# Side-chain chemistry at the interface of a nanobody and a bacterial toxin 30 domain

The site considered here asks a binder to cover nonpolar side chains on strands and loops while accommodating the amides and charges around them. Burying the first is generally rewarding, whereas burying the second without a partner is costly. The target is a bacterial toxin 30 domain-containing protein from Bacilli, and the binder is a nanobody. The structures and binding effects described are all predictions and may be mistaken.

Target sequence: MSRIPKEANKRVLTPQPGKVTEGFEYTWKTSEGAKMTVRVHGPDASAPAGSNAANDWVVRVQQGKKYLDPISGEFQPPGISRPNSEFYNEELINNTNIPIQAPKK

Starting nanobody: QVQLQESGGGLVQAGGSLRLSCAASGSLDGYVKFGWYRQAPGKLRELVAAIMINGRTYYADSVKGRFTISRDNAKNTVYLQMNSLKAEDTAVYYCNAWLYPDPLVYDYWGQGTQVTVSS

The predicted pose of the binder on its target:
């Protein structure tokens, strides 16, 4: 489990009409040098219909190139999102986009 | 700060039922997931069931069809209905809440409640 440190770098995502129009991202490095990214964004109009990312504000927790599955508690390889990869898994991809309440200002 | 308090554990015979409760107090701003985890002696803590803010539920294969997670939003309480209990369900059951608020806090854990299933 990871916590976002108070000194993490925060940036506002560039709005993309028809896709993600609101969001922000925290980045930092662990004491072992691994890059951590927590990316938060509003509903993505280009995401698959019925997916978490299409319907909800979501957060994605990333360690290096891997994404946290909150159900297993394990970081998943990036190949889960590529159709040609042996790791491809649509349900797992959906789970890594974790629904949240819309952030307050 | 969120405080989680489990209740409803105890001794039950195999084939019986128990209902665990987890009362959440404090600010739930930014809550994302409630989960029930369990840990048997000598084993790693494992997920039993989870319910996300959007209402999706997840279950470990070993409990599917027997356990049901639910939430009472008005009481900020999460339940685990455990039916058809087996000896292998014996464990300490922990309530978990995962929040994404400002300030940056990822999760909270209860103290645990013992469930013992006798044959």
């Amino acid at each position: 489990m990871s916590r976002i440190p108070k000194e993490a770098n925060k940036r506002v995502l560039t709005p993309q009409p028809g896709k993600v129009t609101e969001g922000f991202e925290y980045t930092w490095k662990t004491s072992e040098g691994a890059k951590m990214t927590v990316r938060v964004h509003g509903p993505d109009a280009s995401a698959p219909a019925g997916s978490n990312a299409a319907n909800d504000w979501v957060v994605r927790v990333q360690q290096g190139k891997k994404y946290l599955d909150p159900i297993s508690g394990e970081f998943q390889p990036p190949g889960i999102s590529r159709p040609n990869s042996e790791f491809y898994n649509e349900e797992l991809i959906n789970n890594t986009n974790i629904p949240i309440q819309a952030p307050k200002k | 700060q969120v405080q989680l308090q489990e209740s409803g554990g105890g001794l039950v015979q195999a084939g019986g039922s128990l209902r665990l409760s987890c009362a959440a107090s404090g600010s739930l701003d930014g809550y994302v997931k409630f989960g029930w985890y369990r840990q048997a002696p000598g084993k790693l803590r494992e997920l039993v069931a989870a319910i996300m803010i959007n209402g999706r539920t997840y279950y470990a294969d070993s409990v599917k069809g027997r356990f049901t997670i639910s939430r009472d939003n008005a009481k900020n309480t999460v339940y685990l209905q455990m039916n058809s209990l087996k000896a292998e369900d014996t464990a300490v059951y922990y309530c978990n809440a995962w929040l994404y608020p400002d300030p940056l806090v990822y999760d909270y854990w209860g103290q645990g409640t013992q469930v013992t299933v006798s044959s």

Residues are numbered sequentially along each chain, without an antibody numbering scheme. Each variant is made from and compared with the reference, the best design up to that point, which is initially the starting nanobody.

## CDR2 and the surrounding loops

When G30I and R56T are applied, the predicted hold on the target persists essentially unchanged. In CDR1, G30 has a backbone hydrogen bond to target Q101, while R56 of CDR2 only grazes target N52, N94 and N95. Neither replacement keeps a steady contact. The pose shifts, and new packing of binder M52 on target P70 and binder V105 on target R3 may offset the losses. The reference is retained.

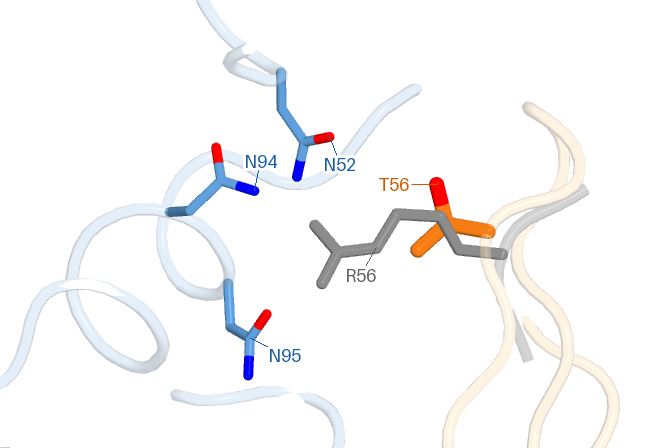
R56T near target N52, N94 and N95, with the old side chain in gray, the new one in orange and target residues in blue. Each close-up shows one of several predicted models, with close polar atoms joined by dashes; the text counts only contacts that most of the models share.

The pair Y58D and L104I is predicted to be affinity-reducing and is set aside. In the reference, Y58 of CDR2 rests on target I71, and L104 of CDR3 brushes target I4 and Y26. The variant has no reliable pose. A carboxylate is a poor partner for isoleucine, which makes Y58D a plausible cause, although the changes are not separated.

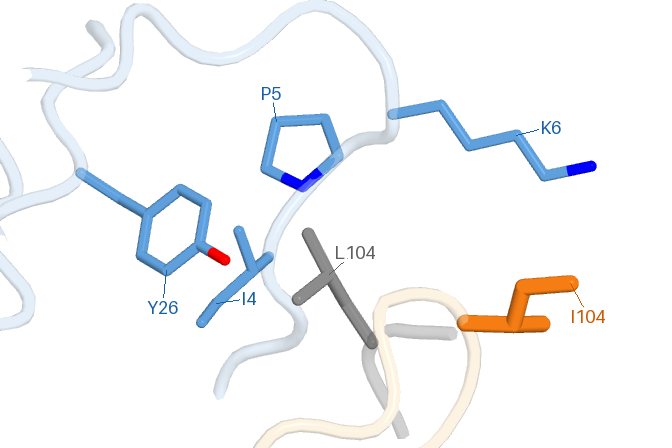
L104I laid onto the earlier design's pose, with target I4, P5, K6 and Y26.

Looking at V32A with I53F, the computed binding verdict is favorable, and this variant becomes the reference. F53 in CDR2 lies against target P99, I100 and Q101, as the isoleucine did, but offers a broader, flatter face. In CDR1, A32 only skims the segment where valine packed against target I100. The smaller residue may leave room for the ring, but neither change can be credited alone.

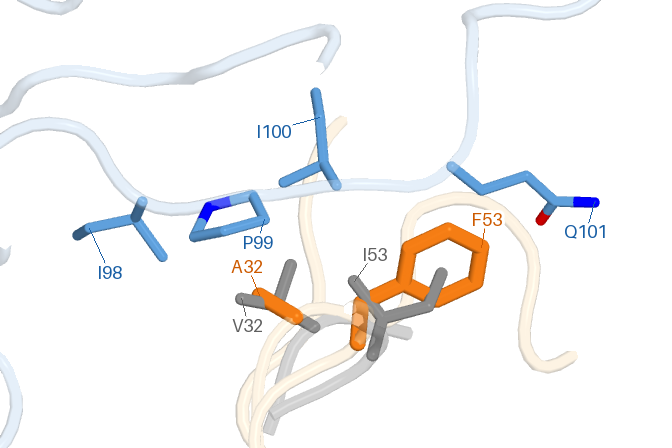
I53F and V32A beside target I98, P99, I100 and Q101.

For the N54Y variant, the predicted affinity declines sharply, and the change is rejected. N54 in CDR2 hydrogen-bonds to target N52 and D56 while resting on target P99. With tyrosine, no dependable pose emerges. An asparagine amide can both donate and accept hydrogen bonds close to the backbone, and a long aromatic side chain probably cannot reproduce that geometry.

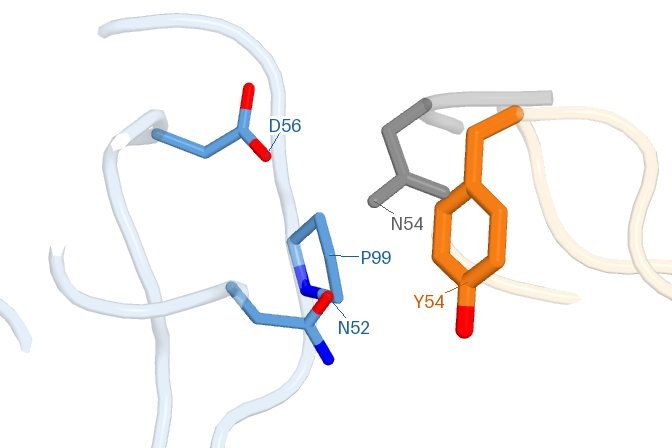
N54Y with target N52, D56 and P99.

## CDR1 and the target's C-terminal segment

The variant carrying A32L and D107F is predicted to bind more weakly than the reference and is dropped. Leucine packs against target I98 and I100, which alanine hardly reaches, while F107 in CDR3 gives up the aspartate's faint contact with target M1. Binder W98 also leaves target V61, and binder Y100 leaves target V40. Added bulk at position 32 may gain local contact at the expense of CDR3 seating.

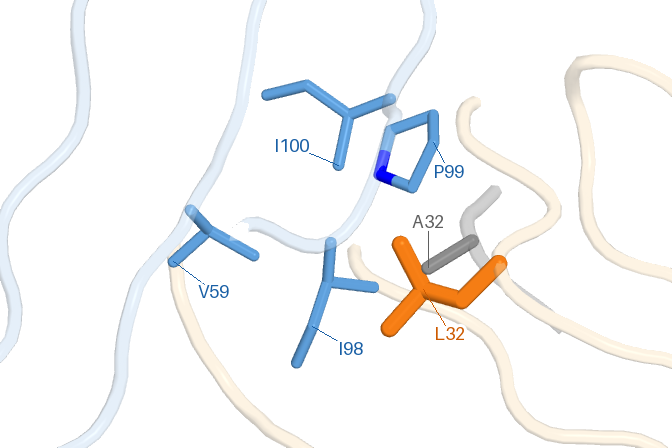
A32L among target V59, I98, P99 and I100.

When D29S is applied, binding is expected to weaken, so the aspartate stays. This CDR1 residue forms a salt bridge with target K104 in the starting design, but in the reference it merely grazes target Q101, as does serine. Binder W98 and V105 even gain packing on target M1. These contacts do not explain the decline.

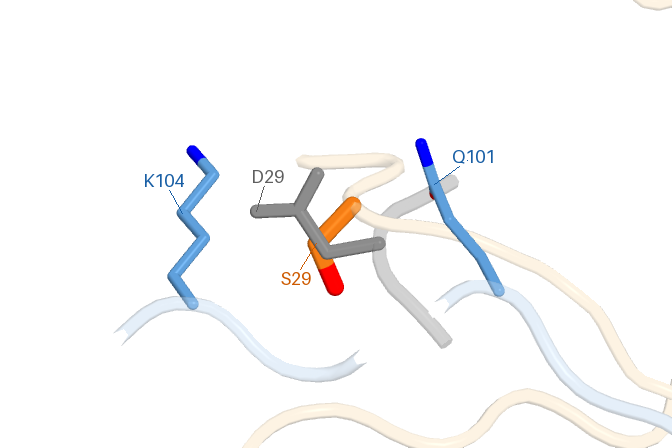
D29S near target Q101 and K104.

L28I is likewise a CDR1 change; it is predicted to be affinity-reducing and is not kept. Neither isomer touches the target steadily, yet binder W98 loses its packing on target V61. The effect is presumably indirect, perhaps because branching next to the backbone alters the shape of the loop.

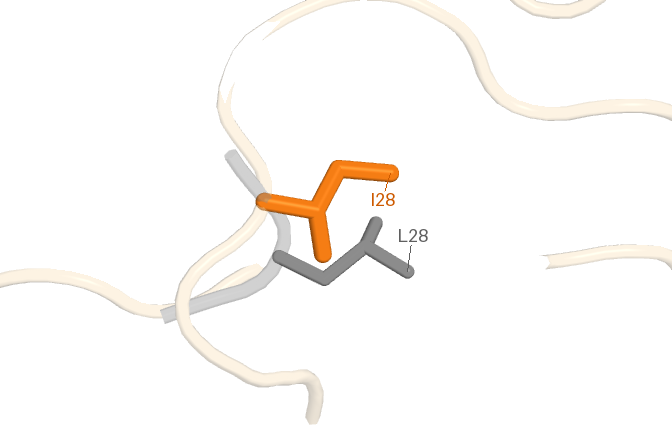
L28I, with no target residue close enough to be drawn.

For A50G with N54H, both in CDR2, the modelled verdict is unfavorable, and the reference stands. Histidine keeps the hydrogen bond to target N52 and the packing on target P99, but lacks the bond to target D56. Glycine gives up a light touch on target I71. Although CDR1 gains backbone bonds to target Q101, binder L47 leaves target I71 and binder Y58 leaves target N95. Histidine appears to be an incomplete substitute for the amide, though A50G may share the cost.

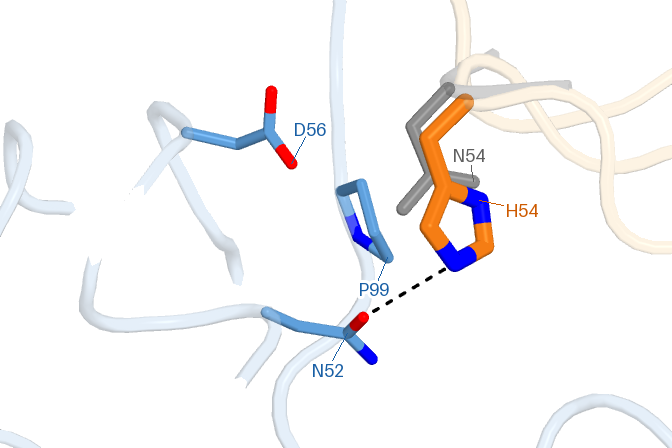
N54H with target N52, D56 and P99.

With A32V and L104Q, the computed affinity declines, and neither change is carried forward. The restored valine reaches target I98, P99 and I100 no more firmly than alanine. In CDR3, glutamine keeps a marginal contact with target R3 but loses the leucine's touch on target I4, and binder W98 separates from target V61. Either the added bulk or the added polarity could be responsible.

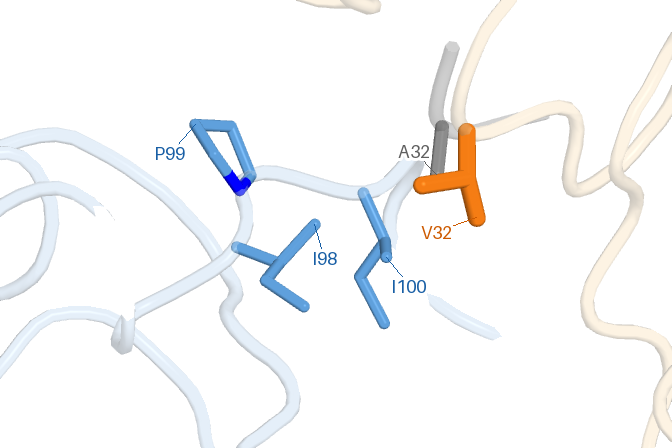
A32V beside target I98, P99 and I100.

The variant combining L28F and N54D is expected to bind far more weakly than the reference and is discarded. It yields no trustworthy pose. Binder L28 has no steady target contact to lose, whereas aspartate at position 54 replaces a hydrogen-bond donor to target D56 with a like charge. Repulsion is a reasonable inference, although position 28 also appears sensitive.

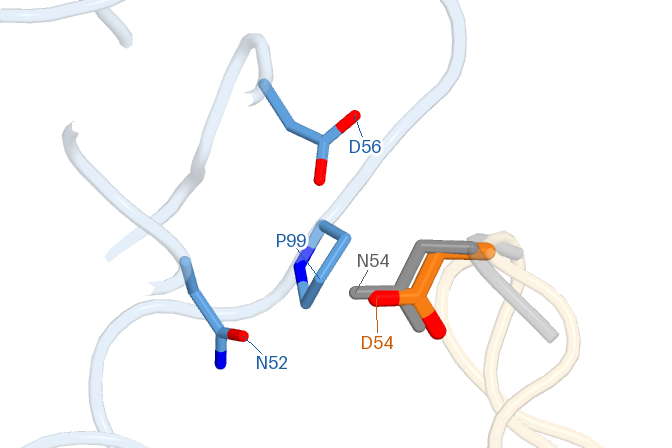
N54D with target N52, D56 and P99.

## CDR3, the target's strands and the I71 loop

When Y100F and V105F are applied together in CDR3, binding is predicted to strengthen, and the variant becomes the reference. F100 retains the tyrosine's packing on target V38, V40, V59 and I100, without bringing a hydroxyl into these nonpolar surroundings. F105 just reaches target S2, where valine brushed target R3. Binder M52 gains target P70, while binder W98 loses target V61. Easier burial at position 100 is plausible, but the two contributions are unresolved.

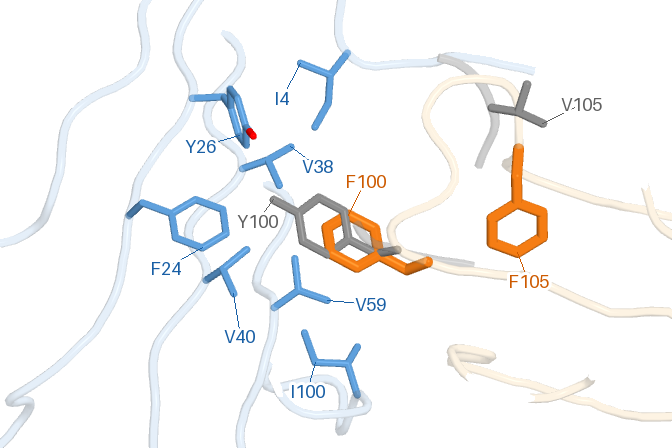
Y100F and V105F with target I4, F24, Y26, V38, V40, V59 and I100.

The combination of Y58I and W98F is computed to be affinity-reducing and is not adopted. I58 still packs on target I71 but lacks the tyrosine's packing and hydrogen bond with target N95. In CDR3, tryptophan spans target L68, P70 and I98, whereas the smaller phenylalanine reaches only I98. Framework Y37 gains a bond to the target I71 backbone, but the reduced coverage may outweigh it.

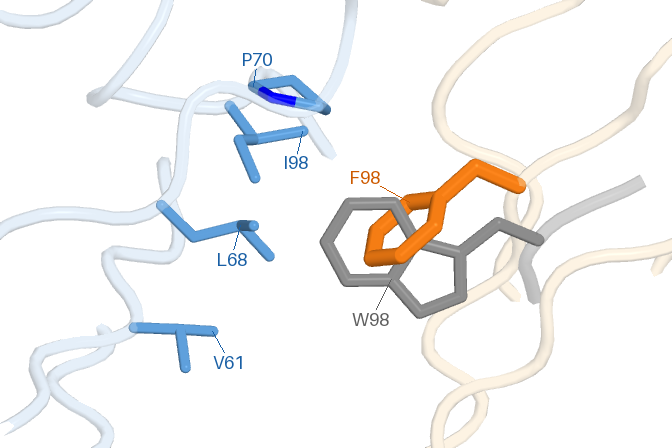
W98F with target V61, L68, P70 and I98.

Looking at K33S with Y106H, the predicted verdict is strongly unfavorable, and the reference is unchanged. K33 in CDR1 donates a hydrogen bond to the backbone of target P70, and Y106 in CDR3 lies against target R3. No reliable pose is found for the variant. Serine is probably too short to replace the lysine, and histidine offers arginine a smaller ring, so either change could contribute.

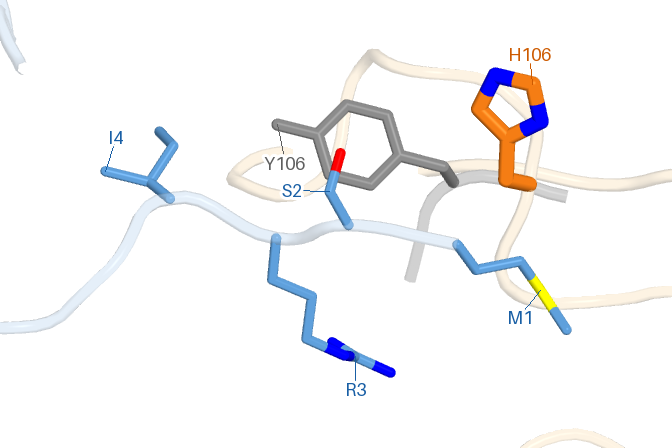
Y106H beside target M1, S2, R3 and I4.

For the P101E variant, the predicted affinity improves, giving a new reference. Neither residue at this CDR3 position contacts the target steadily. Elsewhere, binder Y37 bonds to the target I71 backbone, binder Y58 meets target E91, and binder W98 meets target V59, while contacts from binder G30 and M52 lapse. Releasing the proline's backbone constraint may let the loop settle differently, and the negative charge may suit nearby target lysines.

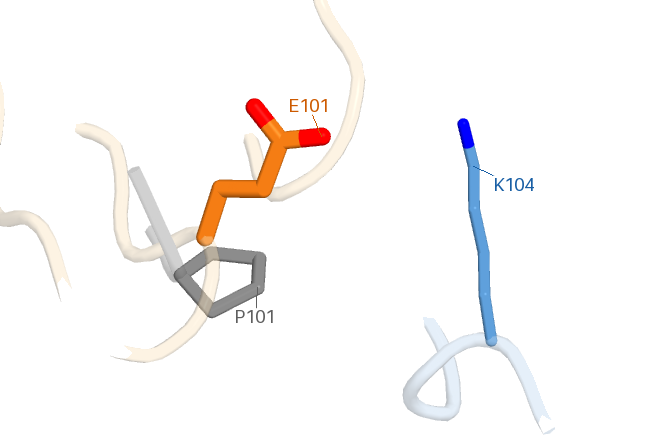
P101E with target K104.

The variant with N54D and D102T is expected to bind much more weakly than the reference and is rejected. D54 still rests on target P99, but it loses the amide's hydrogen bonds and sits close to the like charge of target D56. In CDR3, D102 forms a salt bridge with target K10, hydrogen-bonds to target Y26 and packs on target F24 and Y26. Threonine keeps only the F24 contact. Polar pairing thus deteriorates at both positions.

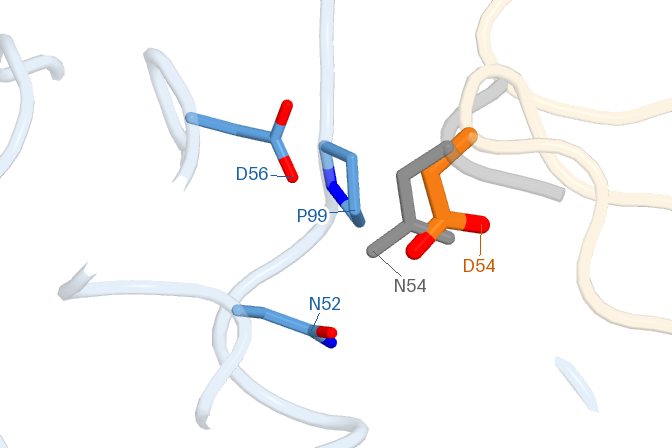
N54D with target N52, D56 and P99.

When F100G is applied, modelled binding remains about the same, and phenylalanine is retained. The ring packs on target I4, V38, V40 and V59, whereas glycine only grazes target I100. Binder W98 moves from target V59 and I98 to M1 and L68, and binder M52 takes up target I98. Such repacking may compensate, but the contacts do not readily explain why so large a deletion is tolerated.

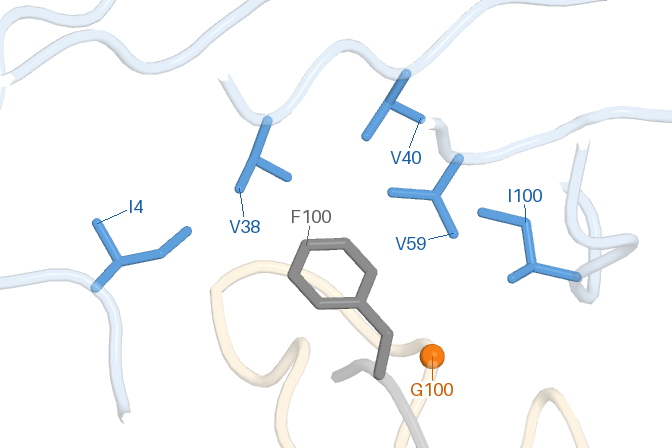
F100G among target I4, V38, V40, V59 and I100.

D102A is predicted to be roughly affinity-neutral, so the aspartate remains. Alanine preserves the packing on target F24 and Y26 but loses the salt bridge to target K10 and the hydrogen bond to Y26. Those interactions may do little more than repay the cost of removing water from the carboxylate. This points toward N54D as the main liability in the earlier pair, although threonine and alanine need not behave alike.

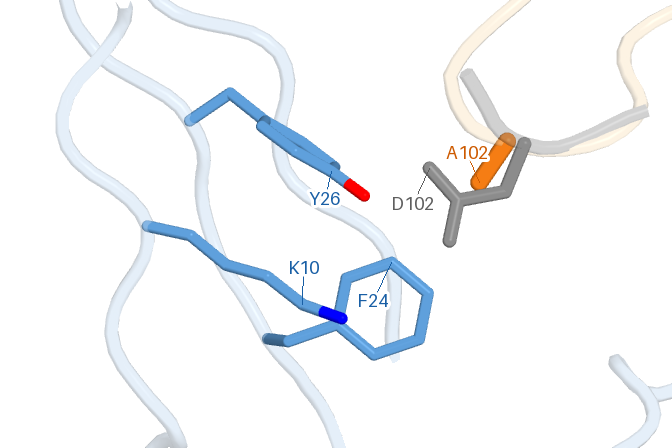
D102A with target K10, F24 and Y26.

For F34L with Y58I, the computed verdict is favorable, and the variant becomes the reference. Position 34 in CDR1 has no steady target contact with either side chain. I58 keeps target I71 but relinquishes target E91 and N95. Binder Y37 now packs on I71 too, and binder R56 trades its bonds with target G50 and N52 for one to N95. Neighbors seem to make up for the tyrosine, though neither change is isolated. Since Y58I is tolerated here, W98F becomes the likelier cause of the decline when those two were paired.

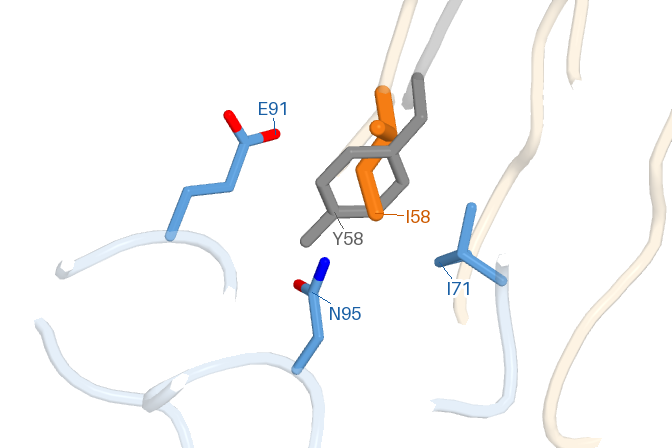
Y58I with target I71, E91 and N95.

## What the target wants from a binder

The best design carries V32A, F34L, I53F, Y58I, Y100F, P101E and V105F. It is predicted to bind far better than the starting nanobody, with a confidently modelled interface.

Final nanobody: QVQLQESGGGLVQAGGSLRLSCAASGSLDGYAKLGWYRQAPGKLRELVAAIMFNGRTIYADSVKGRFTISRDNAKNTVYLQMNSLKAEDTAVYYCNAWLFEDPLFYDYWGQGTQVTVSS

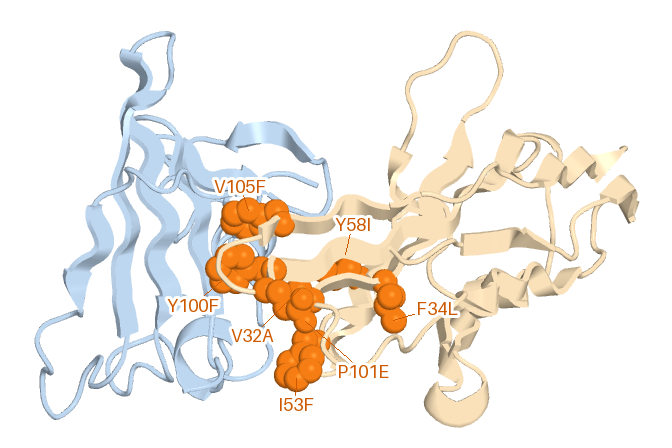
The whole final complex, with the target in pale blue, the binder in pale orange and side chains that differ from the start as orange spheres.

The predictions favor nonpolar coverage of several patches. Binder Y37, L47 and I58 gather around target I71, and binder F53 covers target P99 to Q101, accompanied by a small residue at binder position 32. Binder W98, F100 and F105 cover the target's strand valines together with I4 and I98, with tryptophan apparently preferred at 98 and the ring at 100 dispensable. Binder P103 and F105 also form backbone hydrogen bonds with target I4 and S2.

Among polar positions, the clearest predicted preference is for asparagine at binder 54, facing target N52 and D56. Binder K33, which reaches the target P70 backbone, is worth preserving, although it is never changed alone. Binder R56 and D102 form salt bridges with target E91 and K10, but the charge at 102 appears optional. Away from direct contact, the predictions favor L28, D29 and E101 in the binder. They argue most strongly against a bulky or acidic residue at binder 54 and, more tentatively, against an acid at 58 or added bulk at 32.